Biochemist: What surface does the nanobody cover on this bacterial acylneuraminate cytidylyltransferase?

Structural biologist: A long loop and neighbouring helices, where hydrophobic side chains lie among charged ones. Structures and outcomes here are all computed, not measured in an assay.

Biochemist: The target sequence is: MINGKKVIVIVPARGGSKGLPGKNMLPLCGKPLVAWPIAAATSCKLVDKVIVSTDDKEIAACAAEHGAEIPFLRPTVLATDEASSNDVVLHALRFLEARGEAFDIIVLLEPTSPLTEARDLESALEMLESHSALADAIVSVSRMEAFHPDYTMRITEVGLLRAYDNASKKPSRRQEIEPLYFLDGSLYISSVTAFYQYQTFYHQRTMPFVTPKWKSLEIDDFIDFICVEAILKHKEKLQNEVRN

The starting nanobody is: QVQLVESGGGSVQAGGSLRLSCVASGDTLRNYVVGWFRQAPGKEREGVAALLGGGSFLYYADSVKGRFTVSLDNAKNTVYLQMNSLKPEDTALYYCAAEDGDDYDYETGERDIYWGQGTQVTVSA

Here is the predicted structure of the unmutated complex.
Amino acid sequence: MINGKKVIVIVPARGGSKGLPGKNMLPLCGKPLVAWPIAAATSCKLVDKVIVSTDDKEIAACAAEHGAEIPFLRPTVLATDEASSNDVVLHALRFLEARGEAFDIIVLLEPTSPLTEARDLESALEMLESHSALADAIVSVSRMEAFHPDYTMRITEVGLLRAYDNASKKPSRRQEIEPLYFLDGSLYISSVTAFYQYQTFYHQRTMPFVTPKWKSLEIDDFIDFICVEAILKHKEKLQNEVRN
Amino acid sequence: QVQLVESGGGSVQAGGSLRLSCVASGDTLRNYVVGWFRQAPGKEREGVAALLGGGSFLYYADSVKGRFTVSLDNAKNTVYLQMNSLKPEDTALYYCAAEDGDDYDYETGERDIYWGQGTQVTVSA
Repeated sequence: MINGKKVIVIVPARGGSKGLPGKNMLPLCGKPLVAWPIAAATSCKLVDKVIVSTDDKEIAACAAEHGAEIPFLRPTVLATDEASSNDVVLHALRFLEARGEAFDIIVLLEPTSPLTEARDLESALEMLESHSALADAIVSVSRMEAFHPDYTMRITEVGLLRAYDNASKKPSRRQEIEPLYFLDGSLYISSVTAFYQYQTFYHQRTMPFVTPKWKSLEIDDFIDFICVEAILKHKEKLQNEVRN
Repeated sequence: QVQLVESGGGSVQAGGSLRLSCVASGDTLRNYVVGWFRQAPGKEREGVAALLGGGSFLYYADSVKGRFTVSLDNAKNTVYLQMNSLKPEDTALYYCAAEDGDDYDYETGERDIYWGQGTQVTVSA
């Protein structure tokens, strides 16, 4: 709870993953992948409820062992590639409301971003609350460096390089490049009222939560998994180097 | 235990409308997530639309948004799919499904999904 507002965390963990089969149950540094966002959420004192939305009974049992609540098994229509994370969140909120459980703030944590920590949730919730005149949502972003749009190219049908965005402007010097950010998937927060209104976390009243590079990785394939595992093994050193 | 019977399928020209009905017996649909699925020949079954019993949650696939409407009549224990502006791509066998939406007990609970037999929808060019 923050400023008298109730906070729910939803962790979506579908059983069917194409890029990395059984992804949510794969052990990452001794814990199932799904357990990482649960641990972050349950360790945050501002969080009032942590649920997992899954269509898979084995994932449900695992999530419950790690301290998440499982009020439902995810409906089959929402366990498909076509269904969005926003549809999953909306279903969960409405399900709980129909049973007399209402919340003021919704947090989405995805198991594919296991580097999000309880302090990130706490900081982002405090930032959102202190900026309530301007923002109804806060989402994580990371600074673009190597993949900046100024360096994005296409390969033509005849095998030549061309700029992706048709801008006539050539790549700027590094000291002149506008700082840009990408949605890194690590943290999404909204007021429930705004989420019902916009049915998305990203809209005109969304503010950024800037995350360090090492927290920006998502797990889509085995290479990503190796990279995140390596980061976790060196986490203490990374945290000491990321100082004010 | 719930049993589902679909009706209202048929043939229609592109741009036409059909209304599918799914009558439930054995239990009230209020406690279920009730949805429509379809399967075209040679394709996988896909979700089309769903509602949480009581009407507080609605889902539509992107391919049918703005054209299809799902609704529940609690007095008749019947879910409807109103299909407007039909396209040849909507041709499929349409299924009604009800999934237990009550509190899930992960230690003892099993997933209960009840399917109807399906009703054919054919949209000619």

Numbering is sequential along each chain, with no antibody scheme. Each candidate changes the baseline, our best binder so far. What about p.Phe57Asp, p.Tyr59Ser and p.Gly101Ser together?

Structural biologist: In CDR2, Phe57 rests against the target's Leu78, Leu90, His91 and Arg94, and Tyr59 against Val77, Leu78 and Asp87. In CDR3, Gly101 grazes target Phe95. The modelled interaction gets far weaker, with no reliable placement of the binder. Losing two rings from a hydrophobic patch probably contributes, though the changes cannot be separated.

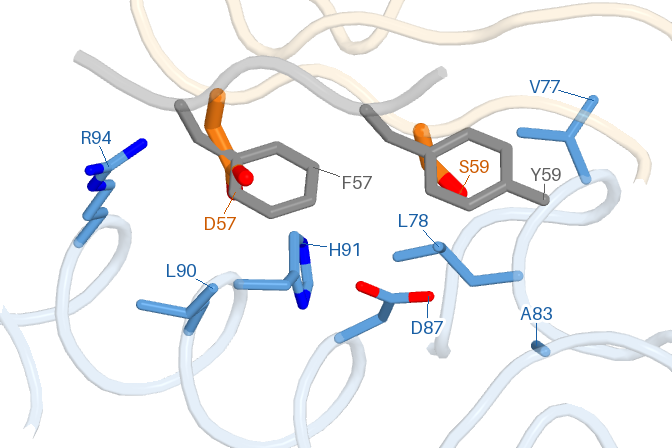
Changes p.Phe57Asp and p.Tyr59Ser near target Leu78, Asp87 and His91, with old side chains gray, new ones orange and target residues blue. The close-ups each come from a single predicted structure, whose polar contacts are dashed; the text counts only contacts that most of the models share.

Biochemist: And p.Gly109Ile?

Structural biologist: This CDR3 glycine brushes target Lys57. The change weakens the modelled interaction. Isoleucine reaches target Leu73 and makes a backbone hydrogen bond to Lys57, so perhaps the cost lies in losing glycine's flexibility.

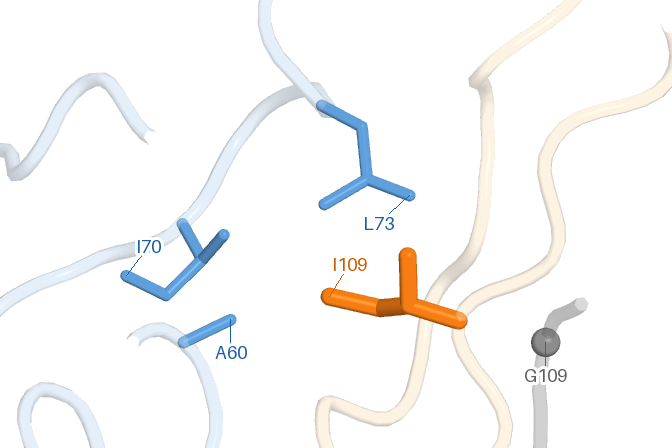
Change p.Gly109Ile beside target Ala60, Ile70 and Leu73.

Biochemist: How does p.Gly101Glu fare alone?

Structural biologist: Gly101 has just that light touch on target Phe95. The modelled interaction stays about level. Glutamate lies against Phe95 and hydrogen-bonds to target His91, suggesting there is room here, but the baseline stands.

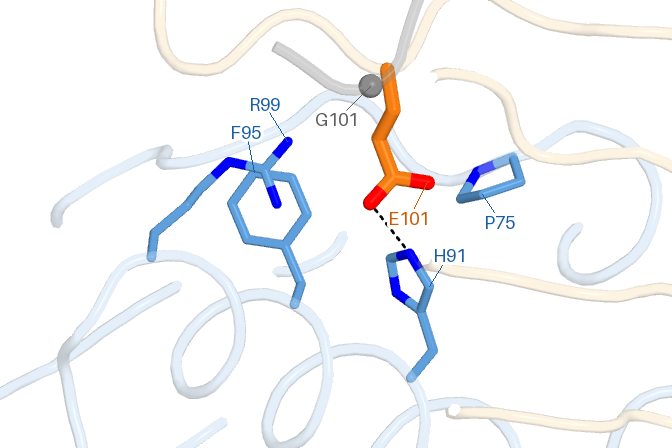
Change p.Gly101Glu near target His91, Phe95 and Arg99.

Biochemist: Take p.Tyr104Pro with p.Arg111Tyr.

Structural biologist: Both are in CDR3. Tyr104 covers target Ile70, Phe72 and Leu73. Arg111 touches Leu73 and hydrogen-bonds to Thr76 and the backbones of Asp55 and Arg74. The modelled interaction gets weaker. Proline loses Ile70, and the new tyrosine keeps only Leu73. Either loss could be responsible.

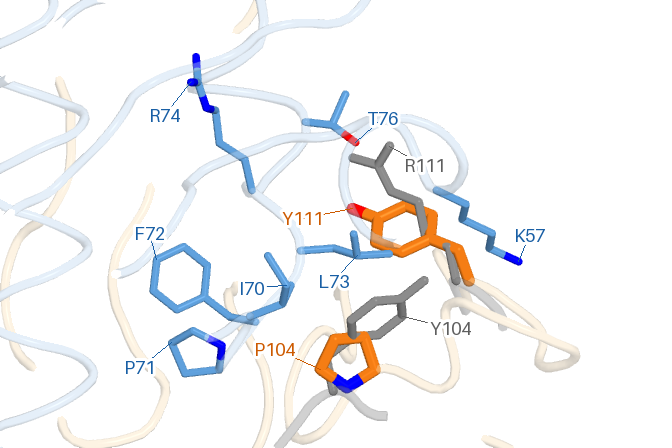
Changes p.Tyr104Pro and p.Arg111Tyr along target Ile70, Phe72, Leu73 and Thr76.

Biochemist: What about p.Tyr104Arg?

Structural biologist: This replaces the same ring over target Ile70, Phe72 and Leu73. The result is a weaker modelled interaction. Arginine finds no lasting contact, although binder Asp102 settles against target Phe95 and Arg99. A flexible, charged side chain probably suits that hydrophobic stretch poorly.

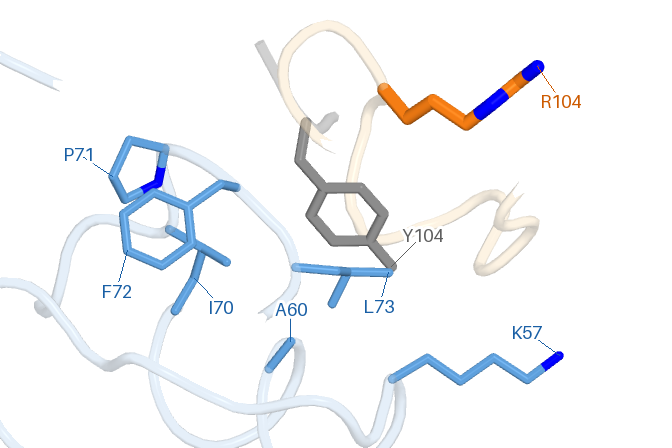
Change p.Tyr104Arg beside target Ile70, Phe72 and Leu73.

Biochemist: Consider p.Val33Gln, p.Tyr59Arg and p.Gly101Asp.

Structural biologist: Val33, in CDR1, touches target Pro75, Tyr59 covers Val77, Leu78 and Asp87, and Gly101 skims Phe95. Together they weaken the modelled interaction greatly. Gln33 keeps Pro75, and Asp101 makes a backbone hydrogen bond to target Arg99. Arg59 forms a salt bridge with Asp87 but leaves Val77 and Leu78, which may be a poor trade. Binder Asp102 also loses its salt bridge to Arg99, and Arg111 its bond to target Arg74.

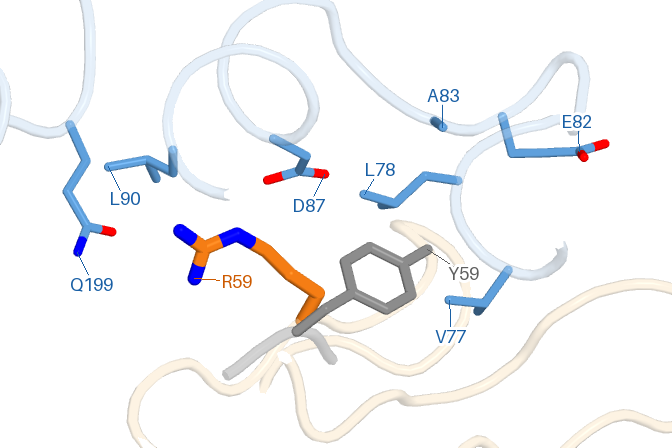
Change p.Tyr59Arg near target Val77, Leu78 and Asp87.

Biochemist: And p.Phe57Tyr with p.Gly101Ala?

Structural biologist: Phe57 sits against target Leu78, Leu90, His91 and Arg94, while Gly101 is at the edge of Phe95. The modelled interaction gets stronger, making this the baseline. Tyr57 gives up Leu78 but keeps the other three and hydrogen-bonds to target Asp87, a plausible benefit of its hydroxyl. Ala101 grazes target Phe72 and Leu73, and framework Glu44 gains a salt bridge to target Lys18. Neither change can claim the gain alone.

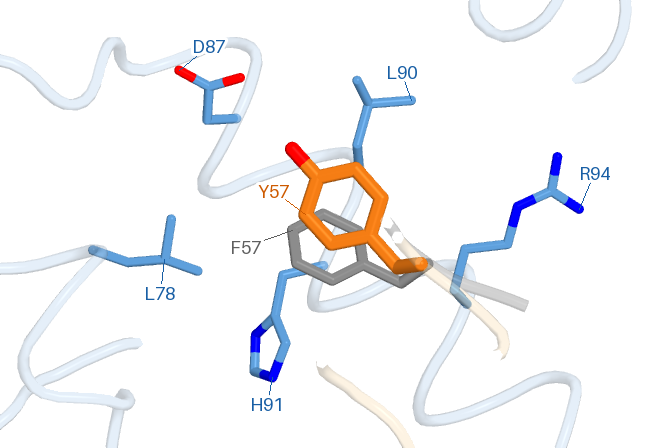
Change p.Phe57Tyr among target Asp87, Leu90, His91 and Arg94.

Biochemist: What do p.Tyr106Phe and p.Gly109Leu do?

Structural biologist: Tyr106, in CDR3, now lies on target Ala60, Ala61, Ala64 and Ile70, and Gly109 makes a backbone hydrogen bond to Lys57. The pair leaves the modelled interaction weaker. Those contacts all survive and leucine adds target Leu73, so contacts don't explain it. As with isoleucine, bulk at 109 may strain the loop, though the lost hydroxyl could matter too.

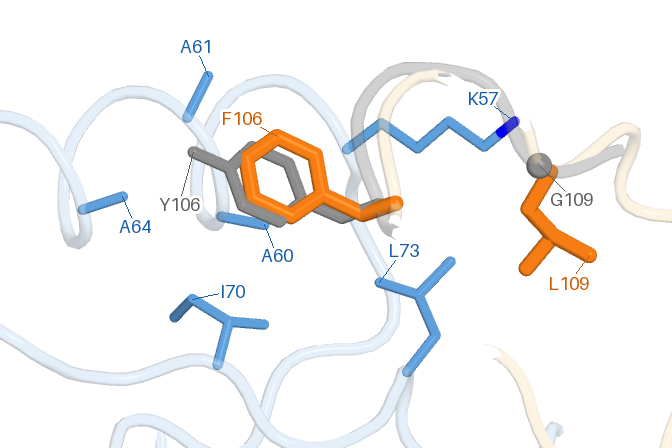
Changes p.Tyr106Phe and p.Gly109Leu near target Lys57, Ala61, Ala64 and Leu73.

Biochemist: How about p.Ser56Asp, p.Tyr59Lys and p.Asp103Phe?

Structural biologist: Ser56, in CDR2, brushes target Arg94, and Tyr59 covers Val77, Leu78, Ala83 and Asp87. Asp103, in CDR3, has no consistent partner. The modelled interaction becomes much weaker, and the binder's position is uncertain. Removing the ring at 59 is a likely contributor, but is not isolated here.

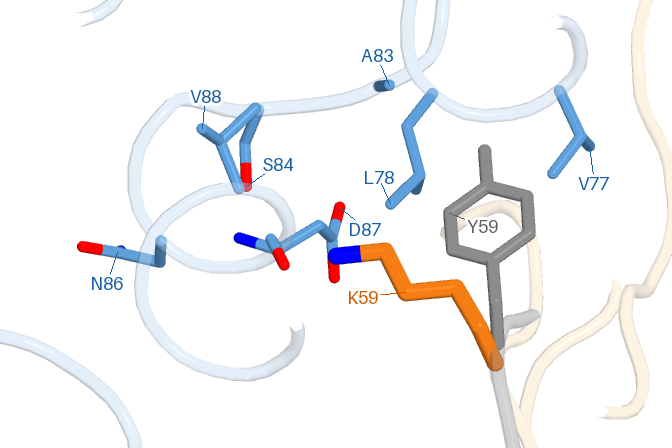
Change p.Tyr59Lys, laid onto the baseline's pose, near target Val77, Leu78, Ala83 and Asp87.

Biochemist: And p.Glu110Gln?

Structural biologist: This CDR3 glutamate just reaches target Lys57. The modelled interaction is essentially unchanged, and so is the baseline. Glutamine has no stable contact, suggesting the charge contributes little here.

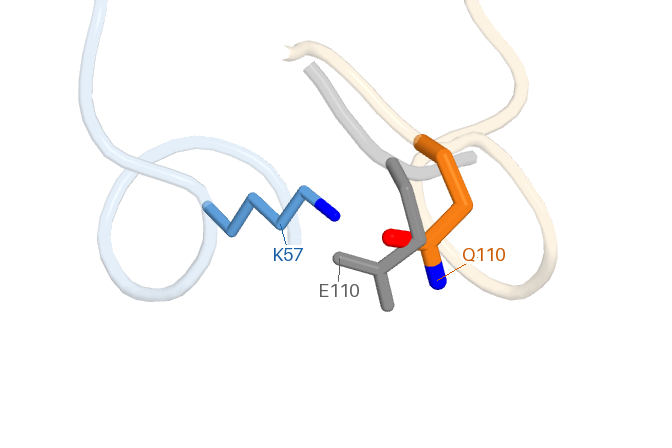
Change p.Glu110Gln beside target Lys57.

Biochemist: Take p.Leu29Val, p.Ser56Val and p.Asp100Pro.

Structural biologist: Leu29 in CDR1 and Asp100 in CDR3 make no regular target contact, and Ser56 only skims target Arg94. Here the modelled interaction strengthens, and all three carry forward. None of the new residues holds a steady contact, but CDR3 shifts: Ala101 and Asp103 engage target Arg99, and Tyr104 gains Ile70 as Tyr106 loses Ile70 and Ala60. Proline might favor a useful loop shape, though the credit cannot be assigned.

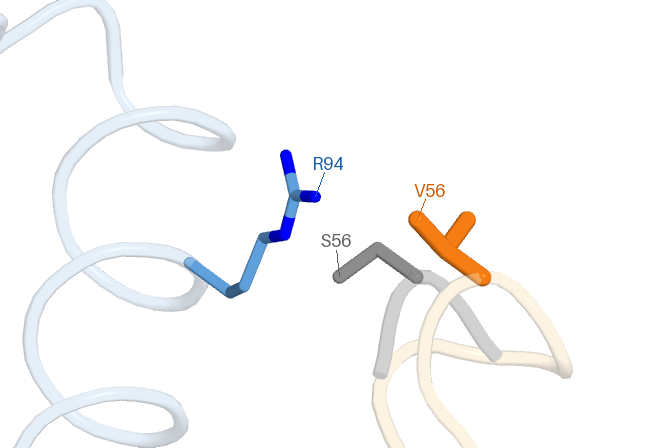
Change p.Ser56Val near target Arg94.

Biochemist: What happens with p.Val33Asp?

Structural biologist: Val33 leans on target Pro75. A stronger modelled interaction follows, giving a new baseline. Aspartate touches the same proline, and binder Glu44 is no longer close to the like charge of target Asp81. The local contacts offer no clear explanation.

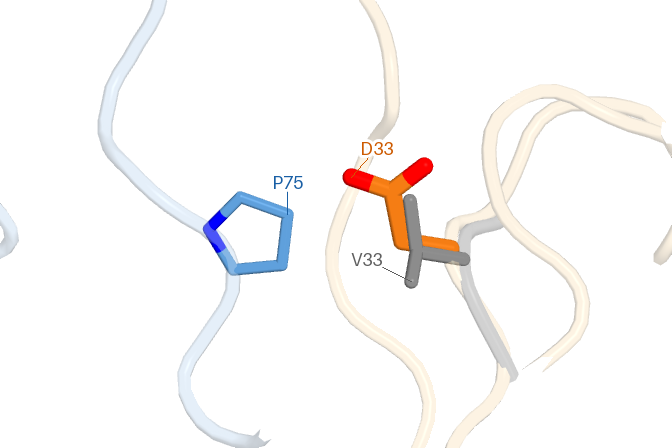
Change p.Val33Asp beside target Pro75.

Biochemist: And p.Leu52Asp?

Structural biologist: Leu52, in CDR2, nestles against target Pro75, Leu78 and His91. The modelled interaction weakens sharply, and no dependable arrangement emerges. Aspartate is similar in size, so burying its charge against this largely nonpolar surface is the likely problem.

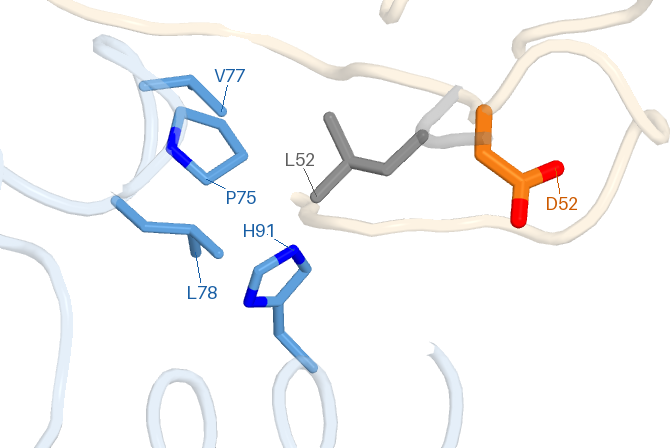
Change p.Leu52Asp among target Pro75, Val77, Leu78 and His91.

Biochemist: How does p.Tyr59Trp fare?

Structural biologist: Tyr59 spans target Val77, Leu78, Ala83 and Asp87. The modelled interaction holds about steady, so tyrosine stays. Tryptophan keeps all four, adds target Glu82 and hydrogen-bonds to Asp87, while binder Tyr57 loses its own bond there. Either ring seems to cover the patch, and the exchanged bonds may cancel out.

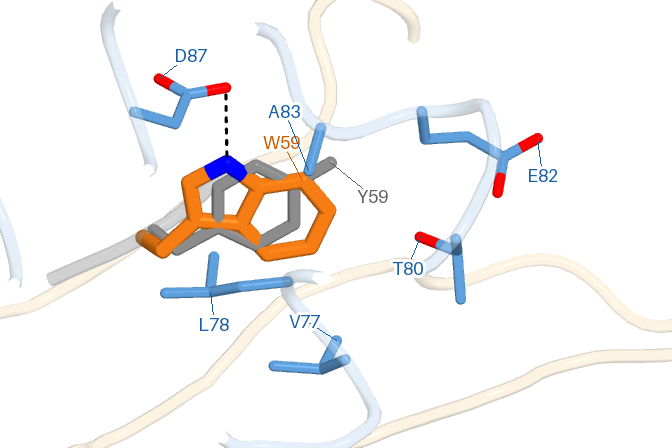
Change p.Tyr59Trp near target Val77, Leu78, Glu82 and Asp87.

Biochemist: Consider p.Asp33Ala, p.Val56Gly and p.Tyr57Phe.

Structural biologist: Asp33 touches target Pro75, and Val56 now rests on Arg94 and Ala98. Tyr57 hydrogen-bonds to Asp87 and lies along Leu90, His91 and Arg94. This candidate's modelled interaction is weaker. Alanine keeps Pro75, glycine loses both partners, and phenylalanine retains the packing without the hydrogen bond. That fits a useful hydroxyl at 57, but any of the three could contribute.

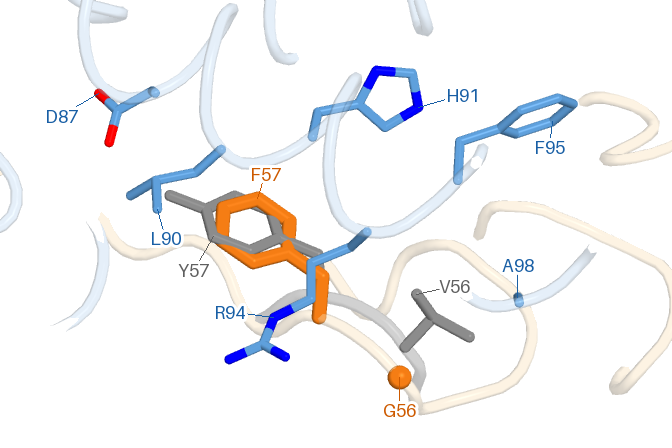
Changes p.Tyr57Phe and p.Val56Gly near target Asp87, His91, Arg94 and Ala98.

Biochemist: What about p.Tyr59Asp?

Structural biologist: The tyrosine still covers target Val77, Leu78, Ala83 and Asp87. With this single change the modelled interaction gets far weaker, and the binder has no trustworthy position. Aspartate probably both uncovers the hydrophobic residues and repels target Asp87.

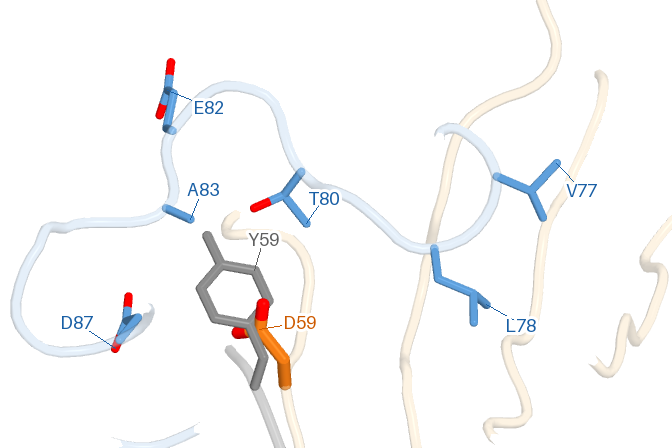
Change p.Tyr59Asp near target Val77, Leu78, Glu82 and Asp87.

Biochemist: And p.Tyr59Gly, p.Asp103Trp and p.Tyr106Val?

Structural biologist: Tyr59 has those same four partners, Asp103 forms a salt bridge with target Arg99, and Tyr106 lies on Ala61 and Ala64. The modelled interaction comes out much weaker. Trp103 spreads over target Pro71, Phe95, Leu96 and Arg99, and Val106 adds Ala60, but Gly59 loses its hold. The missing ring, and perhaps the salt bridge, likely outweigh the additions.

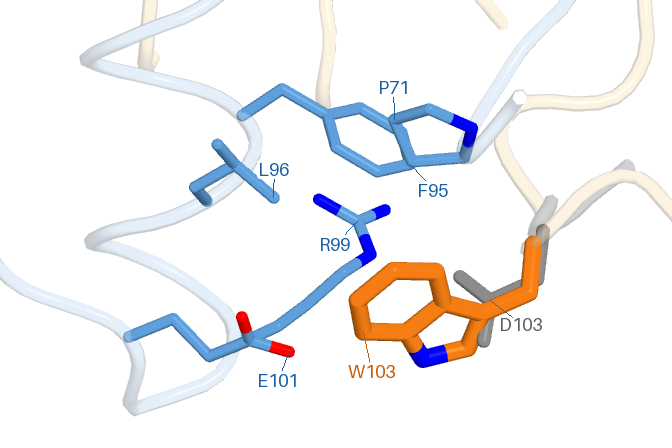
Change p.Asp103Trp among target Pro71, Phe95, Leu96 and Arg99.

Biochemist: Which design is best overall?

Structural biologist: The one carrying p.Leu29Val, p.Val33Asp, p.Ser56Val, p.Phe57Tyr, p.Asp100Pro and p.Gly101Ala. Its modelled interaction is far stronger than at the start, and its interface is confidently predicted.

Its sequence is: QVQLVESGGGSVQAGGSLRLSCVASGDTVRNYDVGWFRQAPGKEREGVAALLGGGVYLYYADSVKGRFTVSLDNAKNTVYLQMNSLKPEDTALYYCAAEPADDYDYETGERDIYWGQGTQVTVSA

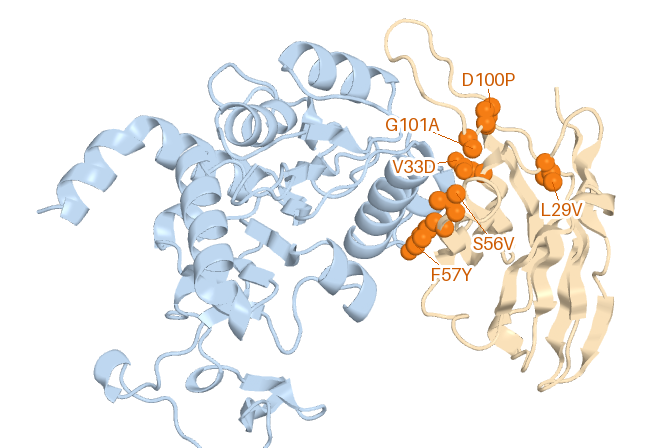
The whole final complex, with the target pale blue, the binder pale orange and side chains that differ from the start as orange spheres.

Biochemist: So what does this target want from a binder?

Structural biologist: The predictions favor hydrophobic cover around target Pro75, Val77 and Leu78, supplied by binder Leu52 and a large aromatic at 59, either tyrosine or tryptophan. They favor Tyr104 over target Ile70, Phe72 and Leu73, and, less conclusively, Tyr57 along the helix carrying target His91, with its hydroxyl reaching Asp87. Aspartate is preferred to valine at binder position 33, for unclear reasons.

Polar contacts complete the model: binder Glu99 and Arg111 hydrogen-bond to target Thr76, and binder Asp103 pairs with target Arg99, though none is tested alone. Binder Phe37 and Ala50, which meet target Val77, are never varied.

The predictions argue against aspartate at binder positions 52 or 59, arginine at 104 and bulk in place of Gly109. Every candidate without an aromatic at 59 has a far weaker modelled interaction, and extra contacts alone do not reliably strengthen it.